# Swaps in an Antibody Fv Against a Bacteroidota Hpt Domain-Containing Protein

The target was an Hpt domain-containing protein from Bacteroidota: MKGIPDFSYLNEVSGGDYSIMLEFIQIFKEQLPEFVQQLNEAIENKNYQAVAAIAHKAKSTVSIFGMHEWATLLKQVQLDINQGIIPDNLKQMVVDFEKDGFEIIEEAIKYAEKNK

The starting antibody Fv, VH then VL, each chain numbered sequentially: VH: QVQLVQSGAEVKKPGSSVKVSCKASGGIFSLDGISWVRQAPGQGLEWMGWILPIFDYTNYAQKFQGRVIITADESSNTAYMELNSLKSEDTAVYYCAKRRFRRLSSGGYRYYHVLDIWGQGTMVTVSS VL: DIVLTQTPLSLPVSLGDQASISCRSSQSLVDANGNNQLHWYLQKPGQSPKLLIYKASNRFSGVPDRFSGSGSGTDFTLKISRVEAEDLGVYFCSQWVNYDYITFGAGTKLELK

Predicted complex (target, then binder):
Amino acid sequence: MKGIPDFSYLNEVSGGDYSIMLEFIQIFKEQLPEFVQQLNEAIENKNYQAVAAIAHKAKSTVSIFGMHEWATLLKQVQLDINQGIIPDNLKQMVVDFEKDGFEIIEEAIKYAEKNK
Amino acid sequence: QVQLVQSGAEVKKPGSSVKVSCKASGGIFSLDGISWVRQAPGQGLEWMGWILPIFDYTNYAQKFQGRVIITADESSNTAYMELNSLKSEDTAVYYCAKRRFRRLSSGGYRYYHVLDIWGQGTMVTVSS
Amino acid sequence: DIVLTQTPLSLPVSLGDQASISCRSSQSLVDANGNNQLHWYLQKPGQSPKLLIYKASNRFSGVPDRFSGSGSGTDFTLKISRVEAEDLGVYFCSQWVNYDYITFGAGTKLELK
Repeated sequence: MKGIPDFSYLNEVSGGDYSIMLEFIQIFKEQLPEFVQQLNEAIENKNYQAVAAIAHKAKSTVSIFGMHEWATLLKQVQLDINQGIIPDNLKQMVVDFEKDGFEIIEEAIKYAEKNK
Repeated sequence: QVQLVQSGAEVKKPGSSVKVSCKASGGIFSLDGISWVRQAPGQGLEWMGWILPIFDYTNYAQKFQGRVIITADESSNTAYMELNSLKSEDTAVYYCAKRRFRRLSSGGYRYYHVLDIWGQGTMVTVSS
Repeated sequence: DIVLTQTPLSLPVSLGDQASISCRSSQSLVDANGNNQLHWYLQKPGQSPKLLIYKASNRFSGVPDRFSGSGSGTDFTLKISRVEAEDLGVYFCSQWVNYDYITFGAGTKLELK
């Protein structure tokens, strides 16, 4: 499923308007490095409640862009931490999240340009 | 219809903080862009910042950066503006305002980049 | 920041006069869709601002046709063909070309001579 972007929700919430799509894409482009920085700081400090809170916020954003596997993973991170379970490989998760996030941003820009 | 209803007038001392609420009815709150605009007596309109609740995205005018906090509570459809370290110069009417989107016959929405829905204003007086 | 300069700041009129208000922007107000994101508001005494003209030239619902807006890019004009008592107040131009901030002109007070 990672190979086919799903922008149906982005299209719905933007009303198909190119200017609004660019607004939402640019917001995600700003938020992604902030999520990455905040997650890395929280993991380094072993502040797992902060990790859960950031994962919750990130889940909402990635859902708009159809990143369904990431939305599921981020929800599971939140649920595990709330049950006292520390997920394995949180640092690697953040690396993968950043990579996949920038790839989706590039695809979303292409999608918005086609609907111009 | 779409309405914005603000909390009542406040009198504050210098150095304190104020938090003004703005409850939205109608529309889709998570997609609303809620701006805060103030007006000192006899003066013009001053944009303070905005929030887009679906992203919890905020941006503030440079003048207010560091003193203003804009938040949203999606469960109550309410936006808040908190202004810290109040001075007498902060005496003003504080408005919330939002863009309107229009449902298209095709089933989507069209947004207008304009503040066409305004709250009634909240007078905040800062005096010793 | 995009600066909007309104002229005049005060415009004394008699009822029935034509009125003209200028708004000049420090940068182009054309957005990614090709629209001029310049808007006009009227604030009557004791009231919230109300939208009058959007995207330079479109009258908002319920606005009389004696109001017209024109201009593009950086230079914009609001005209009132015949001023009525209900038109008195302060007129603001505003821009929202970039999604993440809004600015206002200083306002033009339309008042009786």

All structures here were modelled, and whether a swap strengthened, weakened or left binding unchanged was judged by computation, not by experiment.

## VH F55Y + Y109W

The first variant joined F55Y in CDR-H2 to Y109W in CDR-H3, and a large predicted loss followed. In the template, VH Phe55 packed against target Phe24, Ile27, Gln31, Thr61, Ile64 and Phe65, and its backbone hydrogen-bonded to Gln31. VH Tyr109 only grazed Glu12, Ser14 and Gly15. Neither new side chain was placed reliably by the model, so the contacts cannot explain the loss or divide it between the swaps. The template was unchanged.

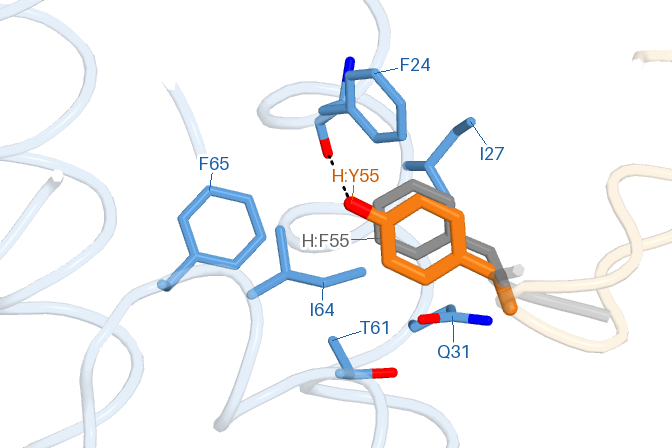
Close-up of VH F55Y, with the old side chain in gray, the new one in orange and target Phe24, Ile27, Gln31, Thr61, Ile64 and Phe65 in blue. In every panel, a dashed line is a polar contact in that particular model; the text follows the consensus of the predictions, so the two can differ.

## VH Y57F + R99K + G108Y + Y109V

With Y57F in CDR-H2 and R99K, G108Y and Y109V in CDR-H3, the modelled interface deteriorated sharply. Phe57 still packed on target Ile27 but lost the hydrogen bond Tyr57 had made to Glu30, presumably because phenylalanine has no hydroxyl. Lys99 kept the salt bridge of Arg99 with target Glu23. Position 108 moved from a light touch on Gly15 to one on Asn11, while Val109 grazed the same residues as Tyr109. Which swap did the damage is unresolved, and none was kept.

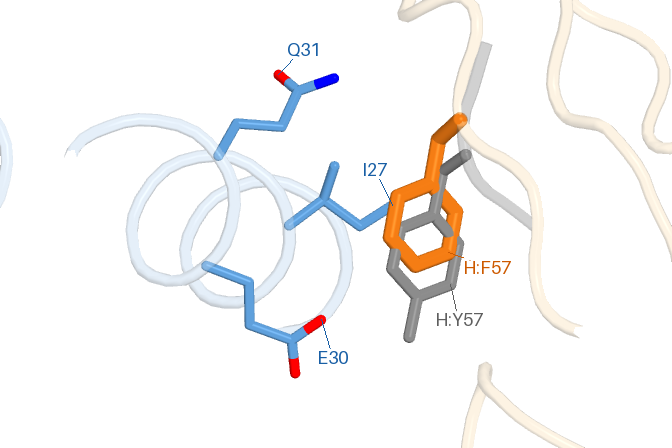
Close-up of VH Y57F with target Ile27, Glu30 and Gln31.

## VH L52I + Y109V

Pairing L52I in CDR-H2 with Y109V in CDR-H3 was predicted to diminish binding. VH Leu52 had packed on target Phe24; Ile52 only brushed Glu23 and Ile27, and the neighbouring VH Phe55 lost its packing on Phe65. Val109, by contrast, gained backbone-to-backbone hydrogen bonds with target Glu12 and Gly15 and packed on Val13. The lost hydrophobic contacts may have outweighed these gains, though the swaps were not separated. The template stood.

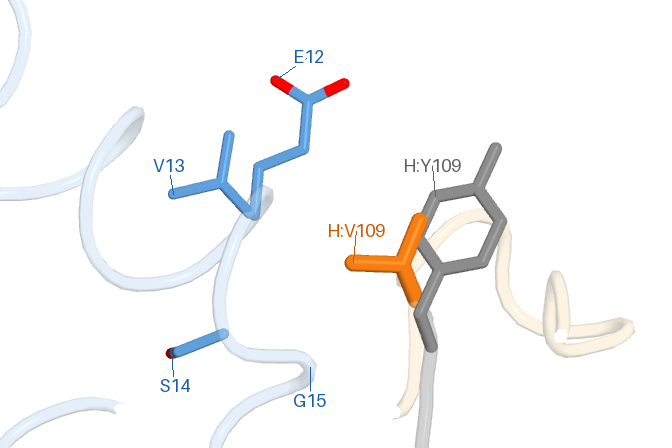
Close-up of VH Y109V with target Glu12, Val13, Ser14 and Gly15.

## VH Y57E

Y57E, tried alone, brought a predicted loss. Glu57 kept the packing on target Ile27 and found a hydrogen bond to Gln31, and VH Asp56 gained a backbone hydrogen bond to target Lys57. However, the hydrogen bond from Tyr57 to Glu30 was replaced by two negative charges lying close together, and their repulsion probably explains the decline. Tyr57 stayed in the template.

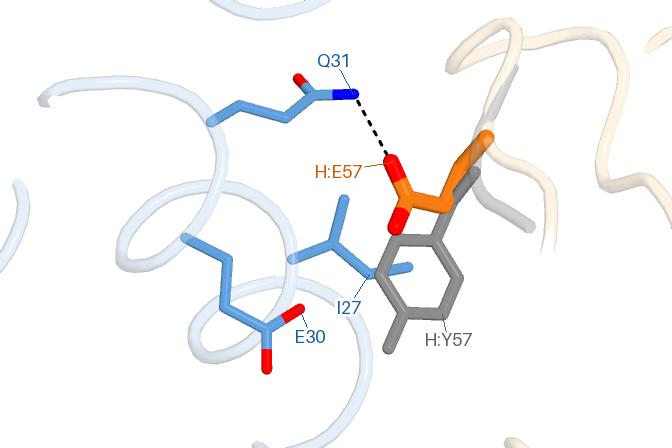
Close-up of VH Y57E with target Ile27, Glu30 and Gln31.

## VH R99K + Y111N

This CDR-H3 variant, R99K with Y111N, also weakened the modelled interface. Lys99 again preserved the salt bridge with target Glu23. Asn111 kept only the packing on Ile20, whereas Tyr111 had also packed on Ser14 and hydrogen-bonded through its side chain to the backbone of Val13. The smaller, non-aromatic asparagine may simply reach less of the target, but the two swaps were never tested apart. Neither was carried forward.

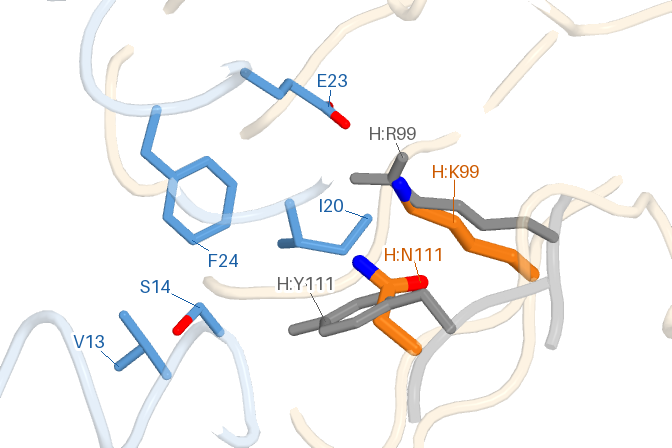
Close-up of VH Y111N and R99K with target Val13, Ser14, Ile20, Glu23 and Phe24.

## VH W50S + L104M + G108L + Y109Q

W50S in CDR-H2, combined with L104M, G108L and Y109Q in CDR-H3, left predicted binding about level. All four original residues had made only light contact: Trp50 with target Glu23, Leu104 and Gly108 with Gly15, and Tyr109 with Glu12, Ser14 and Gly15. Ser50 and Met104 lost their touches, Leu108 kept its own, and Gln109 reached Gly16 as well. With so little contact at stake, a flat result is unsurprising. The template was retained.

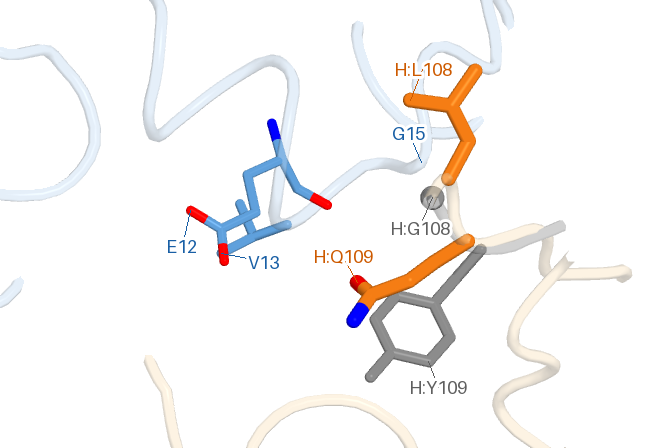
Close-up of VH Y109Q and G108L with target Glu12, Val13 and Gly15.

## VH I54L + V114A

I54L in CDR-H2 and V114A in CDR-H3 together gave a predicted gain, and both entered the template. VH Ile54 had packed on target Ile64 alone; Leu54 kept that contact and added Val13 and Phe24. Position 114 touched nothing steadily before or after. Elsewhere in VH, Leu31 now packed on target Phe24, Phe101 on Ile20 and Tyr109 on Ser14. The wider hydrophobic contact of Leu54 is a plausible cause, although V114A was not tested separately.

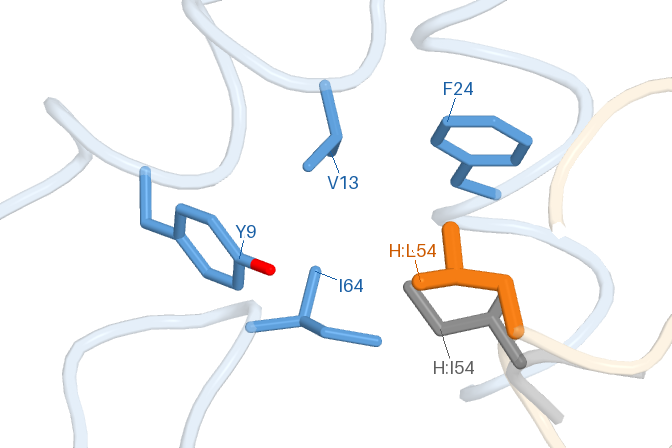
Close-up of VH I54L with target Tyr9, Val13, Phe24 and Ile64.

## VH H113R

H113R alone produced no clear change in predicted binding. In this template VH His113 merely grazed target Ser19 and Glu23, while Arg113 formed a hydrogen bond to Ser19 and a salt bridge with Glu23, as its positive charge allows. VH Tyr109 meanwhile lost its packing on Ser14, which may have offset part of the benefit. The template kept His113.

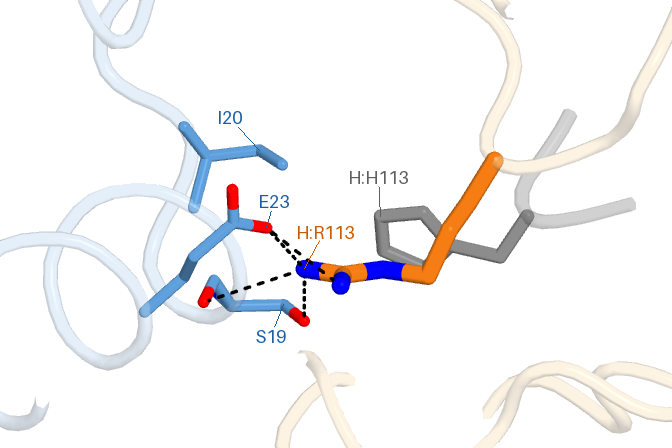
Close-up of VH H113R with target Ser19, Ile20 and Glu23.

## VH L31V + R99Y

L31V in CDR-H1 and R99Y in CDR-H3 were together predicted to cut binding severely. Val31 lost the packing of Leu31 on target Phe24 and only skimmed Val13. Tyr99 had no steady contact; being neutral, it could not replace the salt bridge of Arg99 with Glu23, a likely but unisolated part of the loss. VH Leu54, Phe101 and Tyr109 also gave up packing on Phe24, Ile20 and Ser14, while His113 gained packing on Ile20. Both swaps were dropped.

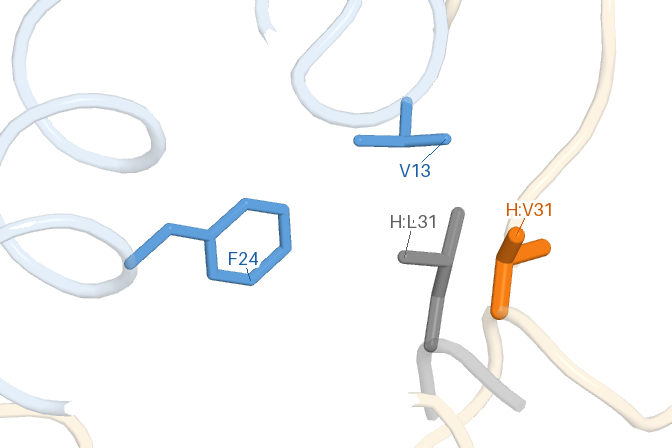
Close-up of VH L31V with target Val13 and Phe24.

## VH F55Q + D56W + G107S and VL Y99F

F55Q and D56W in CDR-H2, G107S in CDR-H3 and Y99F in VL CDR-L3 made a variant with a large predicted loss. Gln55 kept the backbone bond to target Gln31 and added a side-chain bond to the backbone of Phe24, but no longer packed on Thr61 or Phe65. Trp56 packed on target His56 and Lys57 without the salt bridge Asp56 had made to Lys57. Ser107 lost a light touch on Gly15, and VL Phe99 lost the hydrogen bond to Glu30. A polar amide probably suits this hydrophobic site poorly, but the four swaps cannot be ranked. The template was unaltered.

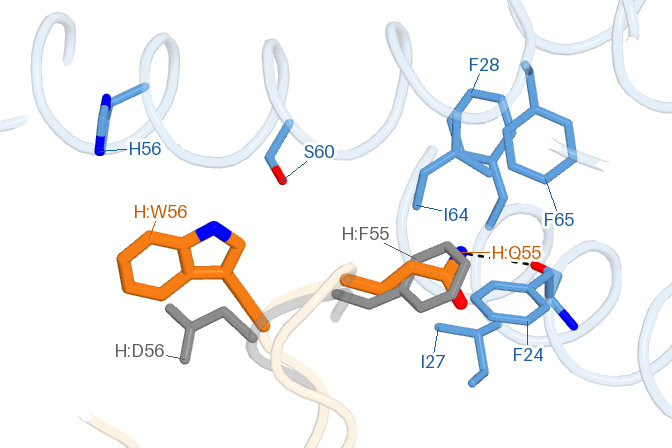
Close-up of VH F55Q and D56W with target Phe24, Ile27, Phe28, His56, Ser60, Ile64 and Phe65.

## VH D32M

Swapping Asp32 for methionine in CDR-H1 left the computed binding essentially where it was. Neither residue had a steady contact with the target. Around it, VH Tyr109 gained backbone-to-backbone hydrogen bonds with Glu12 and Gly15, and Tyr111 bonded to the backbone of Val13. Against that, Leu31 lost Phe24, Phe101 lost Ile20 and Tyr57 lost its bond to Glu30. The template still carried Asp32.

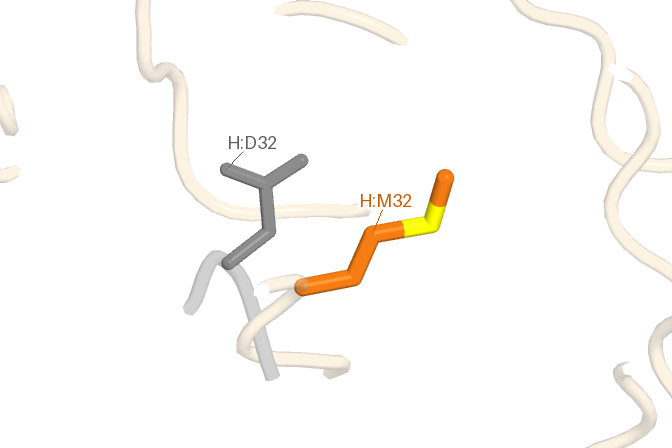
Close-up of VH D32M, with no target residue close enough to be drawn.

## VH D32M + H113R and VL N35D + Y101T

Here D32M and H113R in VH were combined with N35D and Y101T in VL, and the modelled interface improved. All four swaps joined the template. Arg113 formed a salt bridge with target Glu23; the other three positions had no steady contact before or after. VH Tyr109 gained the backbone bonds to Glu12 and Gly15, and Tyr111 packed on Phe24, while Leu31 and Leu54 lost Phe24 and Phe101 lost Ile20. Since D32M and H113R had each been neutral alone, the gain may come from the combination or from the VL swaps; the contacts do not settle it.

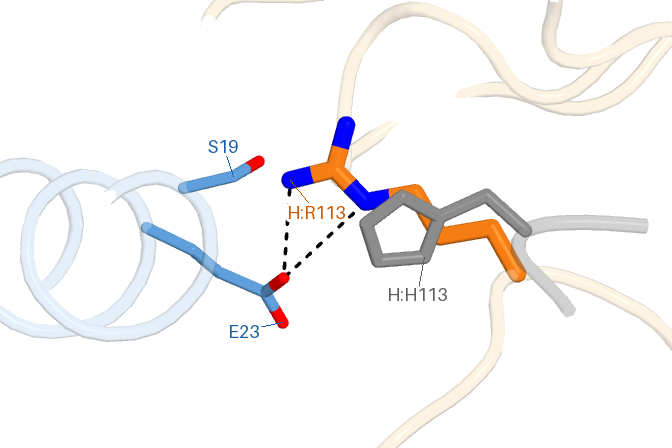
Close-up of VH H113R with target Ser19 and Glu23.

## VH P53L

P53L, a lone swap in CDR-H2, was predicted to boost binding and was carried forward. Neither Pro53 nor Leu53 held a steady contact with the target. Instead, the neighbouring VH Leu52 and Leu54 both packed on target Phe24, and VL Ala32 packed on Ser19. The benefit therefore seems indirect, perhaps through better support of CDR-H2.

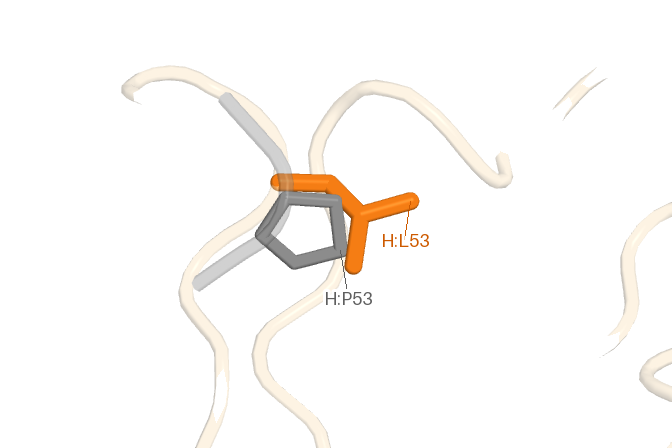
Close-up of VH P53L, with no target residue close enough to be drawn.

## VH F55Y

F55Y by itself caused a large predicted loss. Tyr55 still packed on target Phe24, Ile27, Thr61, Ile64 and Phe65, and its side chain bonded to the backbone of Phe24, but the backbone bond to Gln31 disappeared. The added polar hydroxyl probably fits poorly among these mostly hydrophobic residues. Phe55 remained in the template.

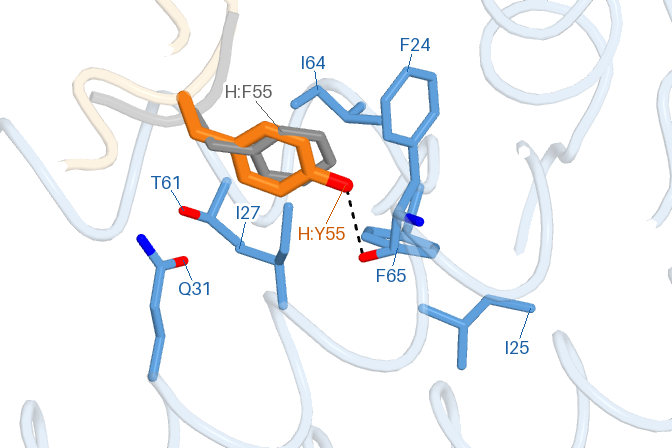
Close-up of VH F55Y with target Phe24, Ile25, Ile27, Gln31, Thr61, Ile64 and Phe65.

## The best design

The best design overall carried D32M, P53L, I54L, H113R and V114A in VH with N35D and Y101T in VL, and was predicted to bind far better than the start: VH: QVQLVQSGAEVKKPGSSVKVSCKASGGIFSLMGISWVRQAPGQGLEWMGWILLLFDYTNYAQKFQGRVIITADESSNTAYMELNSLKSEDTAVYYCAKRRFRRLSSGGYRYYRALDIWGQGTMVTVSS VL: DIVLTQTPLSLPVSLGDQASISCRSSQSLVDANGDNQLHWYLQKPGQSPKLLIYKASNRFSGVPDRFSGSGSGTDFTLKISRVEAEDLGVYFCSQWVNYDTITFGAGTKLELK

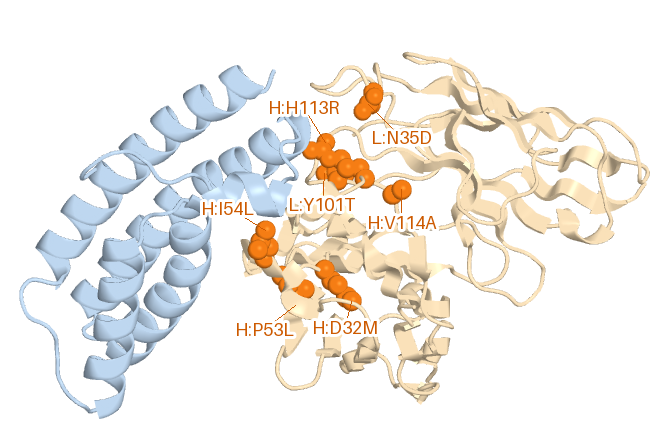
The whole final complex, with the target in pale blue, the binder in pale orange and the side chains that differ from the start as orange spheres.

## What this target wants from a binder

The predictions favor a hydrophobic CDR-H2 set against target Phe24, Ile27, Ile64 and Phe65. VH 55 should be phenylalanine: tyrosine failed badly even alone, and glutamine failed in company. Leucine looks best at VH 54 and probably at VH 52, where isoleucine lost ground alongside another swap. Leucine at VH 53 helped without touching the target.

Target Glu23 calls for positive charge. Arginine at VH 99 is the safest choice; lysine kept the salt bridge but appeared only in losing combinations, and tyrosine lost it. Arginine at VH 113 adds a second salt bridge, neutral alone but present in the best design.

Near target Glu30, acidic side chains are best avoided, as Y57E showed. Tyrosine is favored at VH 57, though its hydrogen bond to Glu30 is not clearly essential, since D32M lost it without a predicted penalty. Tyrosine at VH 111 also seems worth keeping, on evidence shared with R99K. VH 109 is less clear: glutamine was tolerated within a neutral group, while valine and tryptophan appeared only in losing ones.